Fitting a nanobody to a HicA family toxin

How does a binder grip a helical surface where lysines and glutamates lie among nonpolar side chains? Charges need partners, and nonpolar groups need a matching shape. Our target, a type II toxin-antitoxin system HicA family toxin from an unclassified Bifidobacterium, poses both problems to a nanobody. All structures and outcomes here are computed, not measured.

Target sequence: MVQRKLLIKQIRKEAKTKGVKFYHRRQGGNHEIYYLNNRMIPIPRHKEIAKHQAEMIMKEVASALERKDTQ

Starting nanobody: QVQLVESGGGVVQPGRSLRLSCAASGFIFAIDVMGWYRQAPGKQRELVASINSDGRFKNYADSVKGRFTISRDNSKNTMYLQMNSLKPEDTAVYYCARDYDPDTDDPDDVYYWGQGTQVTVSS

Predicted complex (target, then binder):
């Protein structure tokens, strides 16, 4: 299990490395919606996140950080 | 209980290659940004290379670009540094580390370093 606050911290670290703003925007519902390079990154509200789900989210983050959209 | 153990250092002639390994435990390696650092005698520790959590984004110091390759295997909790075309100025103790985040307010997010592995390139 991975603590949710640790996962968010690791996303901020990778976004900072690429100079990309990572920010939270509250939308109604049962999950929190974050944005990274104009991509929506939905993150579960659970305090603990399964390790494989955390790894999948980090892969989605890396894909969002690729510079293809800026070309 | 974070542990980082470097290995693969040695004494080699200029132009030869070495491969360093970093075995990690005590944290969730697969979501962490990792790096290799080095410190030569009488000099400040410097970043050599860094790699993001899934291995897709890599950064290198200008002095090693084109010669060194960082990689990771998250299934083995291991990071690597392939060092080709070694030069006497590459002589240093090489450390693996979790990449620090200066914006963190969490006192438990402490920088961890291994004990280091010596690389000596003698001409």

Numbering is sequential along each chain and follows no antibody scheme. Mutations are always in the binder, and each trial modifies the template, the best design so far.

1. Problem: Ile31 in CDR1 packs against target Leu6, Gln10, Ala54 and Met58, and Asp109 in CDR3 forms a salt bridge with target Lys9. Is predicted binding gained or reduced with Ile31Gln + Asp109Gln? Solution: Reduced. No reliable pose emerges, so new contacts are unknown. A polar amide may suit that largely nonpolar patch poorly, and a charge pair is removed too.

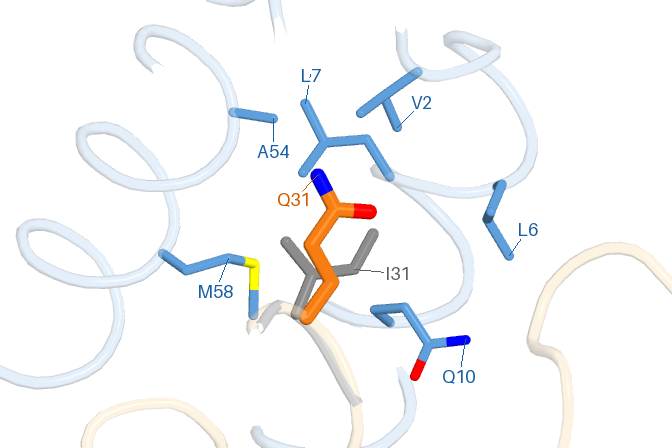
Ile31Gln on the template's pose near target Leu6, Gln10, Ala54 and Met58, with the old side chain gray, the new orange and target residues blue. Each close-up shows one of several predicted models, with close polar atoms joined by dashes; the text goes by what most predictions agree on, which may be fewer bonds.

2. Problem: Ala30 touches target Glu55. In CDR2, Arg56 hydrogen-bonds to target Ser63 and pairs with Glu66, while Phe57 lies against target Lys18, Ala62, Leu65 and Glu66. Does Ala30Arg + Arg56Trp + Phe57Tyr improve recognition? Solution: No, predicted recognition worsens. The binder's placement becomes uncertain. Losing the salt bridge could be responsible, as could the added bulk.

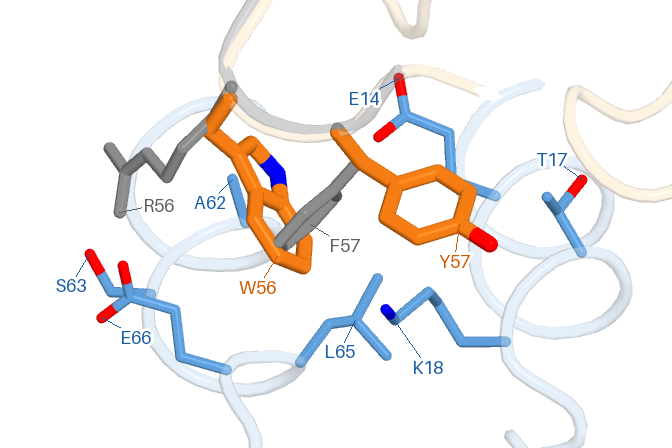
Arg56Trp + Phe57Tyr on the template's pose, near target Lys18, Ser63 and Glu66.

3. Problem: Asn52 and Ser53 in CDR2 hydrogen-bond to target Glu14, and Asp101 in CDR3 pairs with target Lys16. What is the expected outcome of Asn52Arg + Ser53Arg + Asp101Lys? Solution: Probably diminished binding, with no dependable structure. Arginines complement glutamate in charge but may be too large here, and Lys101 could repel target Lys16.

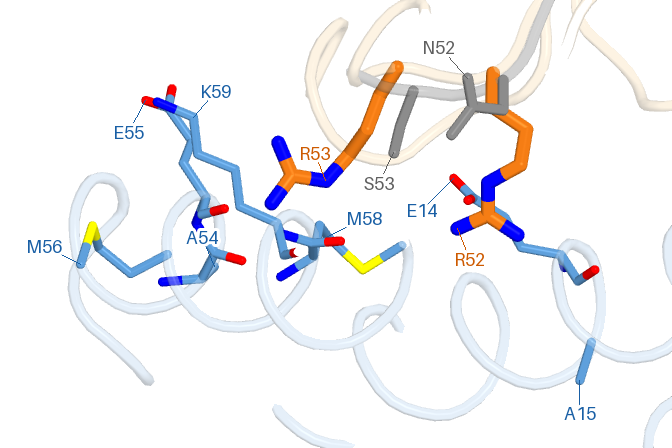
Asn52Arg + Ser53Arg on the template's pose, near target Glu14, Glu55 and Met58.

4. Problem: In CDR3, Asp103 forms a salt bridge with target Lys16, while Asp108 has no lasting contact. Is predicted binding gained or reduced with Asp103Glu + Asp108Glu? Solution: Gained, and both mutations enter the template. Glu103 keeps the bridge and Glu108 remains unengaged. Binder Asp99 gains a salt bridge to target Lys13, which binder Val33 stops touching. The longer acids may let the loop settle better.

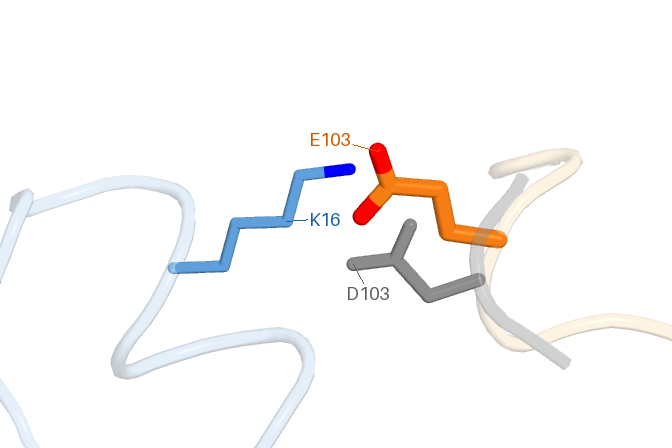
Asp103Glu beside target Lys16.

5. Problem: Ile28 touches target Val2, Ser53 bonds to target Glu14, and Asp99 holds target Lys13 by a salt bridge and a backbone hydrogen bond. Does Ile28Leu + Ser53Thr + Asp99Glu improve recognition? Solution: No, predicted recognition worsens sharply. The contacts cannot be assigned. All three mutations preserve chemical character, suggesting that length or branching matters at one or more of these positions.

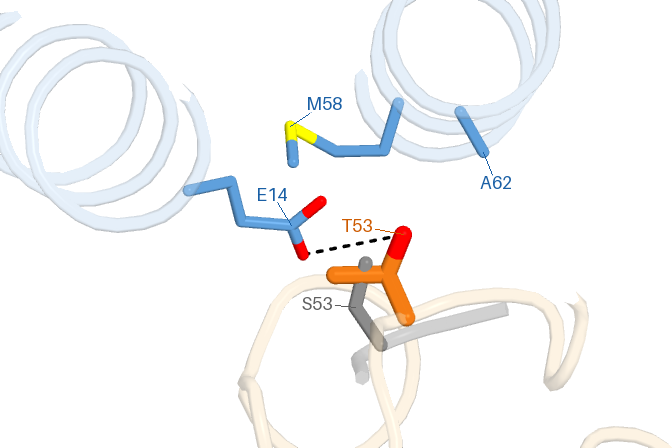
Ser53Thr beside target Glu14, Met58 and Ala62.

6. Problem: Ile31 sits among target Leu6, Gln10, Ala54 and Met58. Arg56 contacts target Ala62, Ser63, Glu66 and the Lys59 backbone. What is the expected outcome of Ile31Leu + Arg56Ile? Solution: Probably greatly diminished binding, without a settled pose. Isoleucine cannot reproduce arginine's polar bonds, and leucine's different branching may fit the nonpolar patch less well.

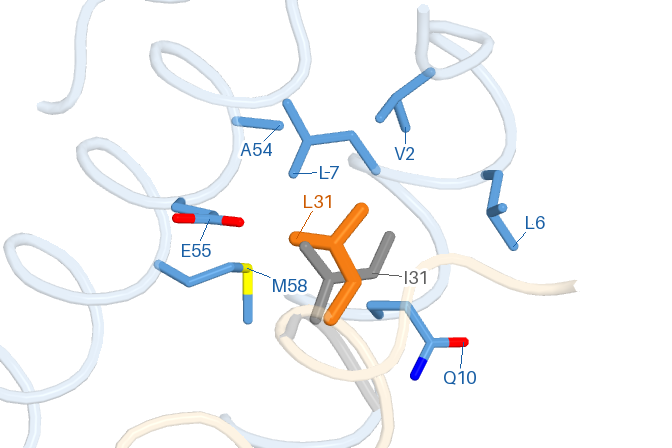
Ile31Leu on the template's pose, near target Leu6, Gln10, Ala54 and Met58.

7. Problem: Ala30 rests against target Glu55, and Arg56 pairs with target Glu66. Is predicted binding gained or reduced with Ala30Lys + Arg56Tyr? Solution: Greatly reduced. The model leaves the interface unresolved. Lysine could in principle pair with target Glu55, but it may lack room, and tyrosine gives up an existing salt bridge.

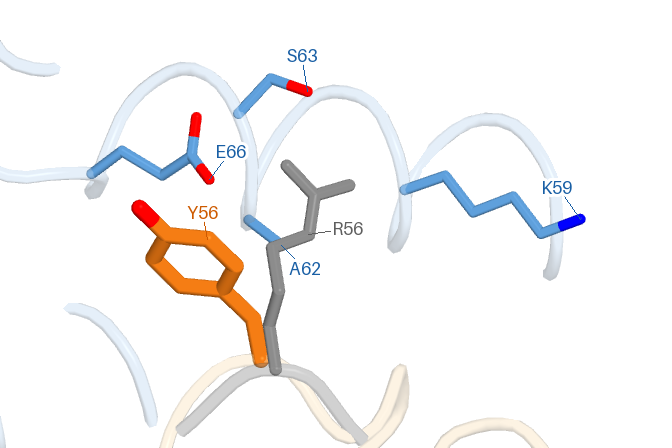
Arg56Tyr on the template's pose, near target Lys59, Ser63 and Glu66.

8. Problem: Arg56 and Phe57 cover the target around Ala62 and Glu66, while Asp99 pairs with target Lys13. Does Arg56Ile + Phe57Leu + Asp99Tyr improve recognition? Solution: No, predicted recognition is far worse. No convincing complex appears, plausibly because two salt bridges and an aromatic packing surface go at once.

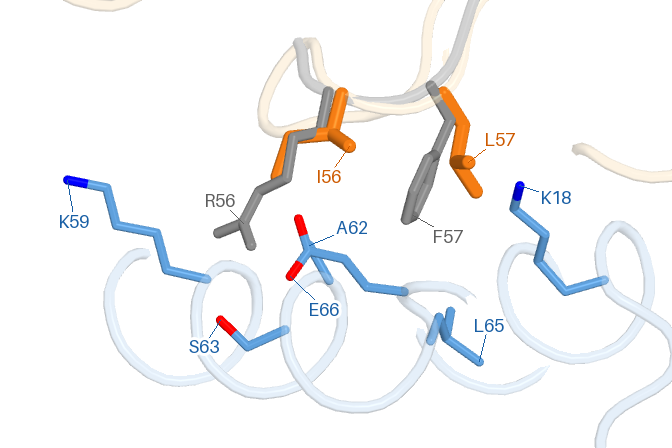
Arg56Ile + Phe57Leu on the template's pose, near target Lys18, Ala62 and Glu66.

9. Problem: Asn52 hydrogen-bonds to target Glu14, and Asp54 only grazes target Lys59 and Ala62. What is the expected outcome of Asn52Gln + Asp54Gln? Solution: Probably diminished binding. The new geometry is uncertain. An extra methylene may misplace the amide at position 52, or the charge of Asp54 may matter despite its light contact.

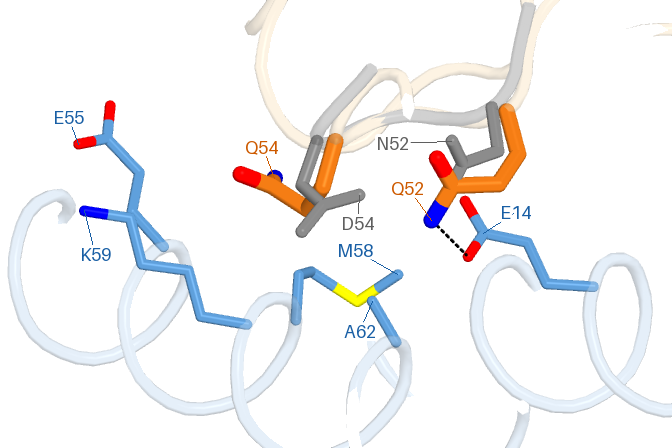
Asn52Gln + Asp54Gln beside target Glu14, Lys59 and Ala62.

10. Problem: Val33 in CDR1 touches target Glu14, Arg56 bonds to target Ser63 and Glu66, and Asp106 has no regular target partner. Is predicted binding gained or reduced with Val33Tyr + Arg56His + Asp106Gln? Solution: Greatly reduced, with no trustworthy pose. Tyrosine may crowd target Glu14, while histidine, shorter and mostly neutral, is probably a poor substitute for arginine.

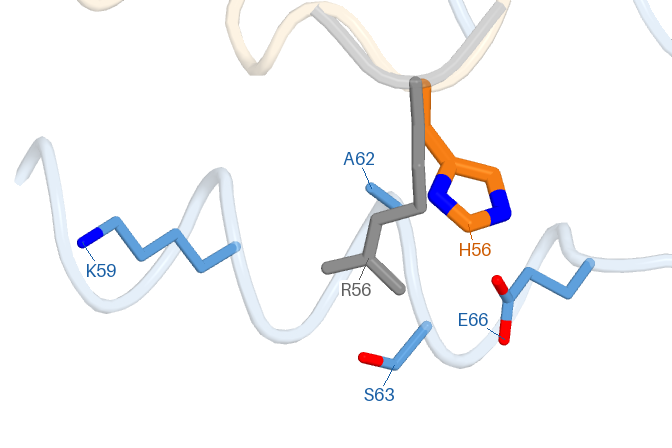
Arg56His on the template's pose, near target Ala62, Ser63 and Glu66.

11. Problem: In the template, Asp32 hydrogen-bonds to target Gln10, and Thr104 makes a backbone hydrogen bond with target Lys9. Does Asp32Gln + Thr104Tyr improve recognition? Solution: Yes, predicted recognition improves greatly, and both mutations are kept. Gln32 only brushes target Gln10 and Lys13, whereas Tyr104 packs against target Lys9, Arg12 and Lys13. Binder Asp105 also comes to touch that Lys13. The ring probably benefits from the long hydrocarbon stems of these basic residues, though neither mutation is tested alone.

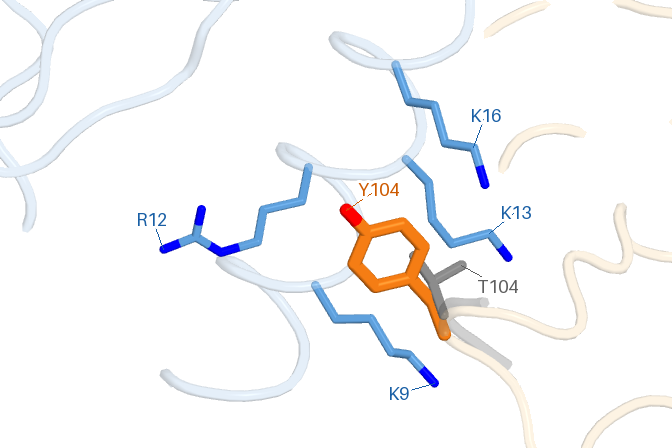
Thr104Tyr beside target Lys9, Arg12, Lys13 and Lys16.

12. Problem: Arg56 pairs with target Glu66, Asp99 pairs with target Lys13, and Tyr104 lies across target Lys9, Arg12 and Lys13. What is the expected outcome of Arg56Gly + Asp99Tyr + Tyr104Ser? Solution: Probably greatly diminished binding. The binder cannot be placed reliably, likely because both charge pairs are removed along with the ring at position 104.

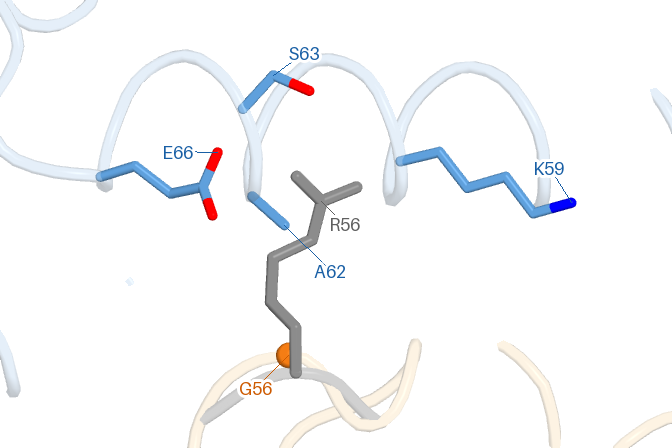
Arg56Gly on the template's pose, near target Ala62, Ser63 and Glu66.

13. Problem: Ala30 touches target Glu55, Val33 touches target Glu14, and Lys58 in CDR2 has no persistent contact. Is predicted binding gained or reduced with Ala30Ser + Val33Ala + Lys58Thr? Solution: Gained, and all three join the template. Ser30 keeps the packing and adds a hydrogen bond to target Glu55, while Ala33 and Thr58 make no stable contact. The small hydroxyl is a plausible contributor, but the other mutations may also help.

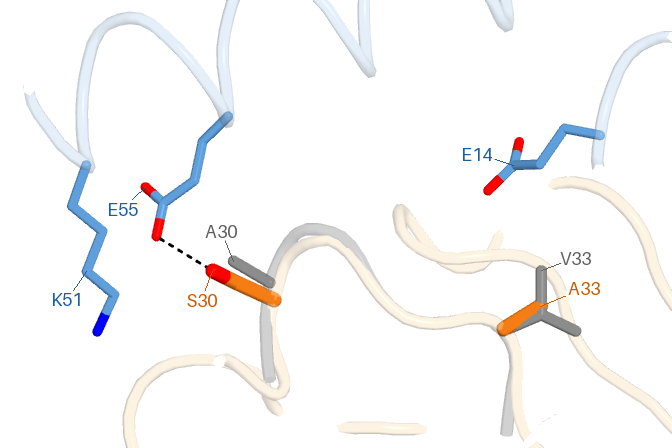
Ala30Ser + Val33Ala beside target Glu14, Lys51 and Glu55.

14. Problem: Ile31 occupies the patch around target Leu6 and Met58, Ser53 bonds to target Glu14, and Asp99 holds target Lys13. Does Ile31Asn + Ser53Arg + Asp99Gln improve recognition? Solution: No, predicted recognition worsens severely, leaving no clear pose. Each mutation offers a possible cause: polarity in a nonpolar patch, bulk at a close hydrogen bond, and a lost charge.

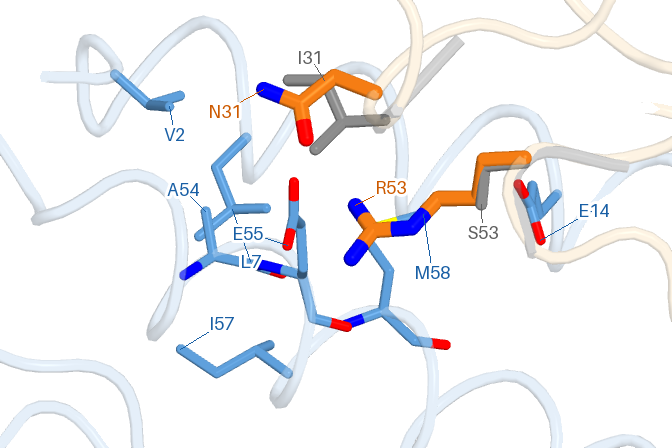
Ile31Asn + Ser53Arg on the template's pose, near target Glu14, Ala54 and Met58.

15. Problem: Ile31 contacts target Leu6, Gln10, Ala54 and Met58, and Asp99 pairs with target Lys13. What is the expected outcome of Ile31Leu + Asp99Thr? Solution: Probably much weaker binding. The interface is undefined, but threonine cannot form the salt bridge. Leucine may also fit poorly, although both of its trials remove a charge pair elsewhere.

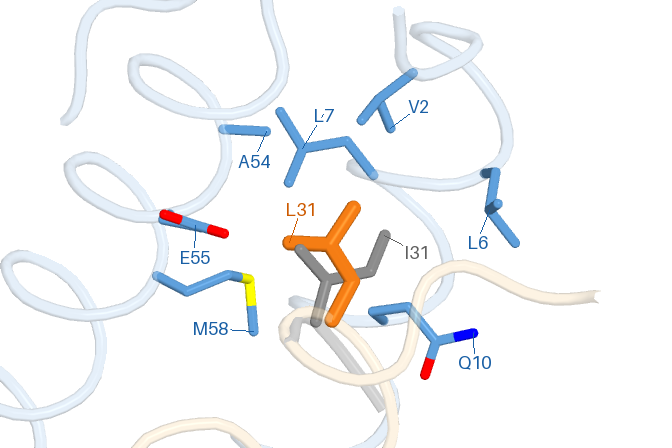
Ile31Leu on the template's pose, near target Leu6, Gln10, Ala54 and Met58.

16. Problem: Ser30 hydrogen-bonds to target Glu55, and Asp101 pairs with target Lys16. Is predicted binding gained or reduced with Ser30Arg + Asp101Leu? Solution: Greatly reduced. Without a dependable pose, we can only infer that arginine is too large for serine's place, that target Lys16 needs both its acidic partners, or both.

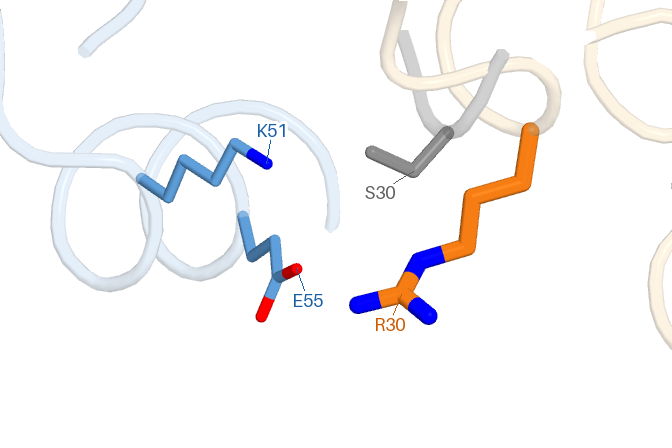
Ser30Arg beside target Lys51 and Glu55.

17. Problem: Ser30 bonds to target Glu55, and Asp99 to target Lys13. Does Ser30Lys + Asp99Tyr improve recognition? Solution: No, predicted recognition is much poorer, and the contacts are unresolved. Every trial with a long basic residue at position 30 fares worse, as does every trial replacing Asp99, so either mutation could be responsible.

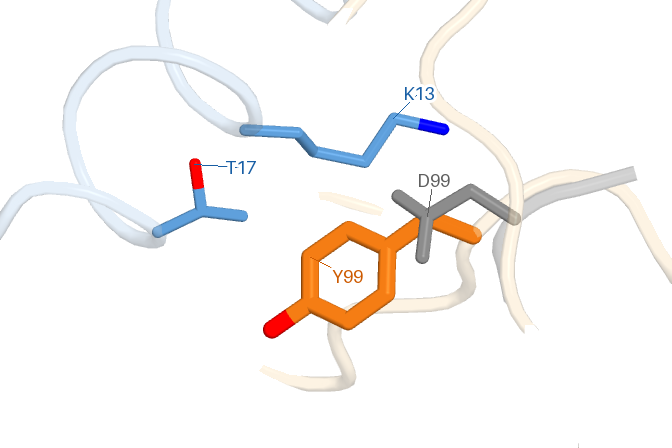
Asp99Tyr beside target Lys13 and Thr17.

18. Problem: Ser30 bonds to target Glu55, Phe57 lies against target Lys18, Ala62, Leu65 and Glu66, and Glu103 pairs with target Lys16. What is the expected outcome of Ser30Ala + Phe57Leu + Glu103Asp? Solution: Probably greatly diminished binding. Ala30 keeps its packing but lacks the hydrogen bond, and Asp103 retains the salt bridge. Leu57 loses touch with target Ala62, as does binder Arg56. These modest losses may add up, though the contacts alone do not readily explain so large a drop.

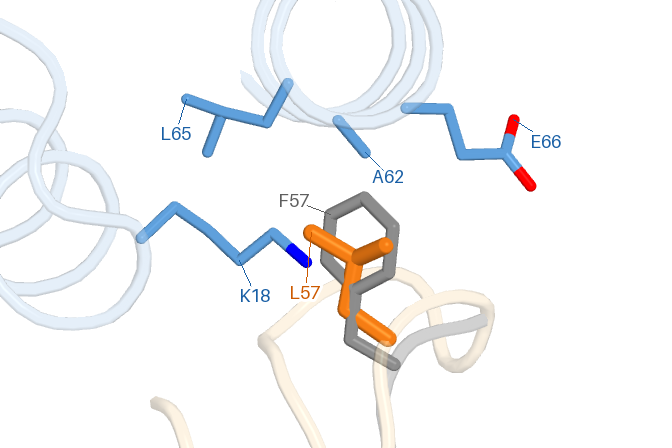
Phe57Leu beside target Lys18, Ala62, Leu65 and Glu66.

The best design overall is the template from trial 13, predicted to bind far better than the start, with a confidently modelled interface. It carries Ala30Ser + Asp32Gln + Val33Ala + Lys58Thr + Asp103Glu + Thr104Tyr + Asp108Glu.

Final nanobody: QVQLVESGGGVVQPGRSLRLSCAASGFIFSIQAMGWYRQAPGKQRELVASINSDGRFTNYADSVKGRFTISRDNSKNTMYLQMNSLKPEDTAVYYCARDYDPEYDDPEDVYYWGQGTQVTVSS

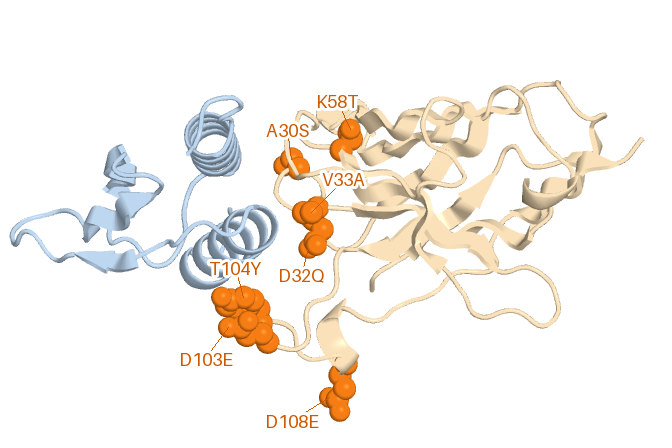
The final complex, with the target pale blue, the binder pale orange and side chains that differ from the start as orange spheres.

What, then, does this target want? In CDR1, the predictions favor Ile28 against target Val2, Ile31 in the patch formed by target Leu6, Gln10, Ala54 and Met58, and a small hydrogen-bond donor, Ser30, at target Glu55. In CDR2, they favor compact, polar Asn52 and Ser53 at target Glu14, Arg56 reaching target Ser63 and Glu66, and aromatic Phe57 over target Ala62 and Leu65. In CDR3, they favor acids facing lysines: Asp99 at target Lys13, Asp101 and Glu103 at target Lys16, and Asp105 at target Lys9 and Lys13. Among these acids, the Tyr104 ring lies along the target's basic side chains.

The predictions disfavor designs that replace Ile31, Arg56 or Asp99, enlarge positions 52 or 53, put a long basic residue at position 30, or remove the acid at position 101. Because every trial combines mutations, these preferences are inferences, but they suggest that a side chain here needs suitable length and shape as well as suitable charge.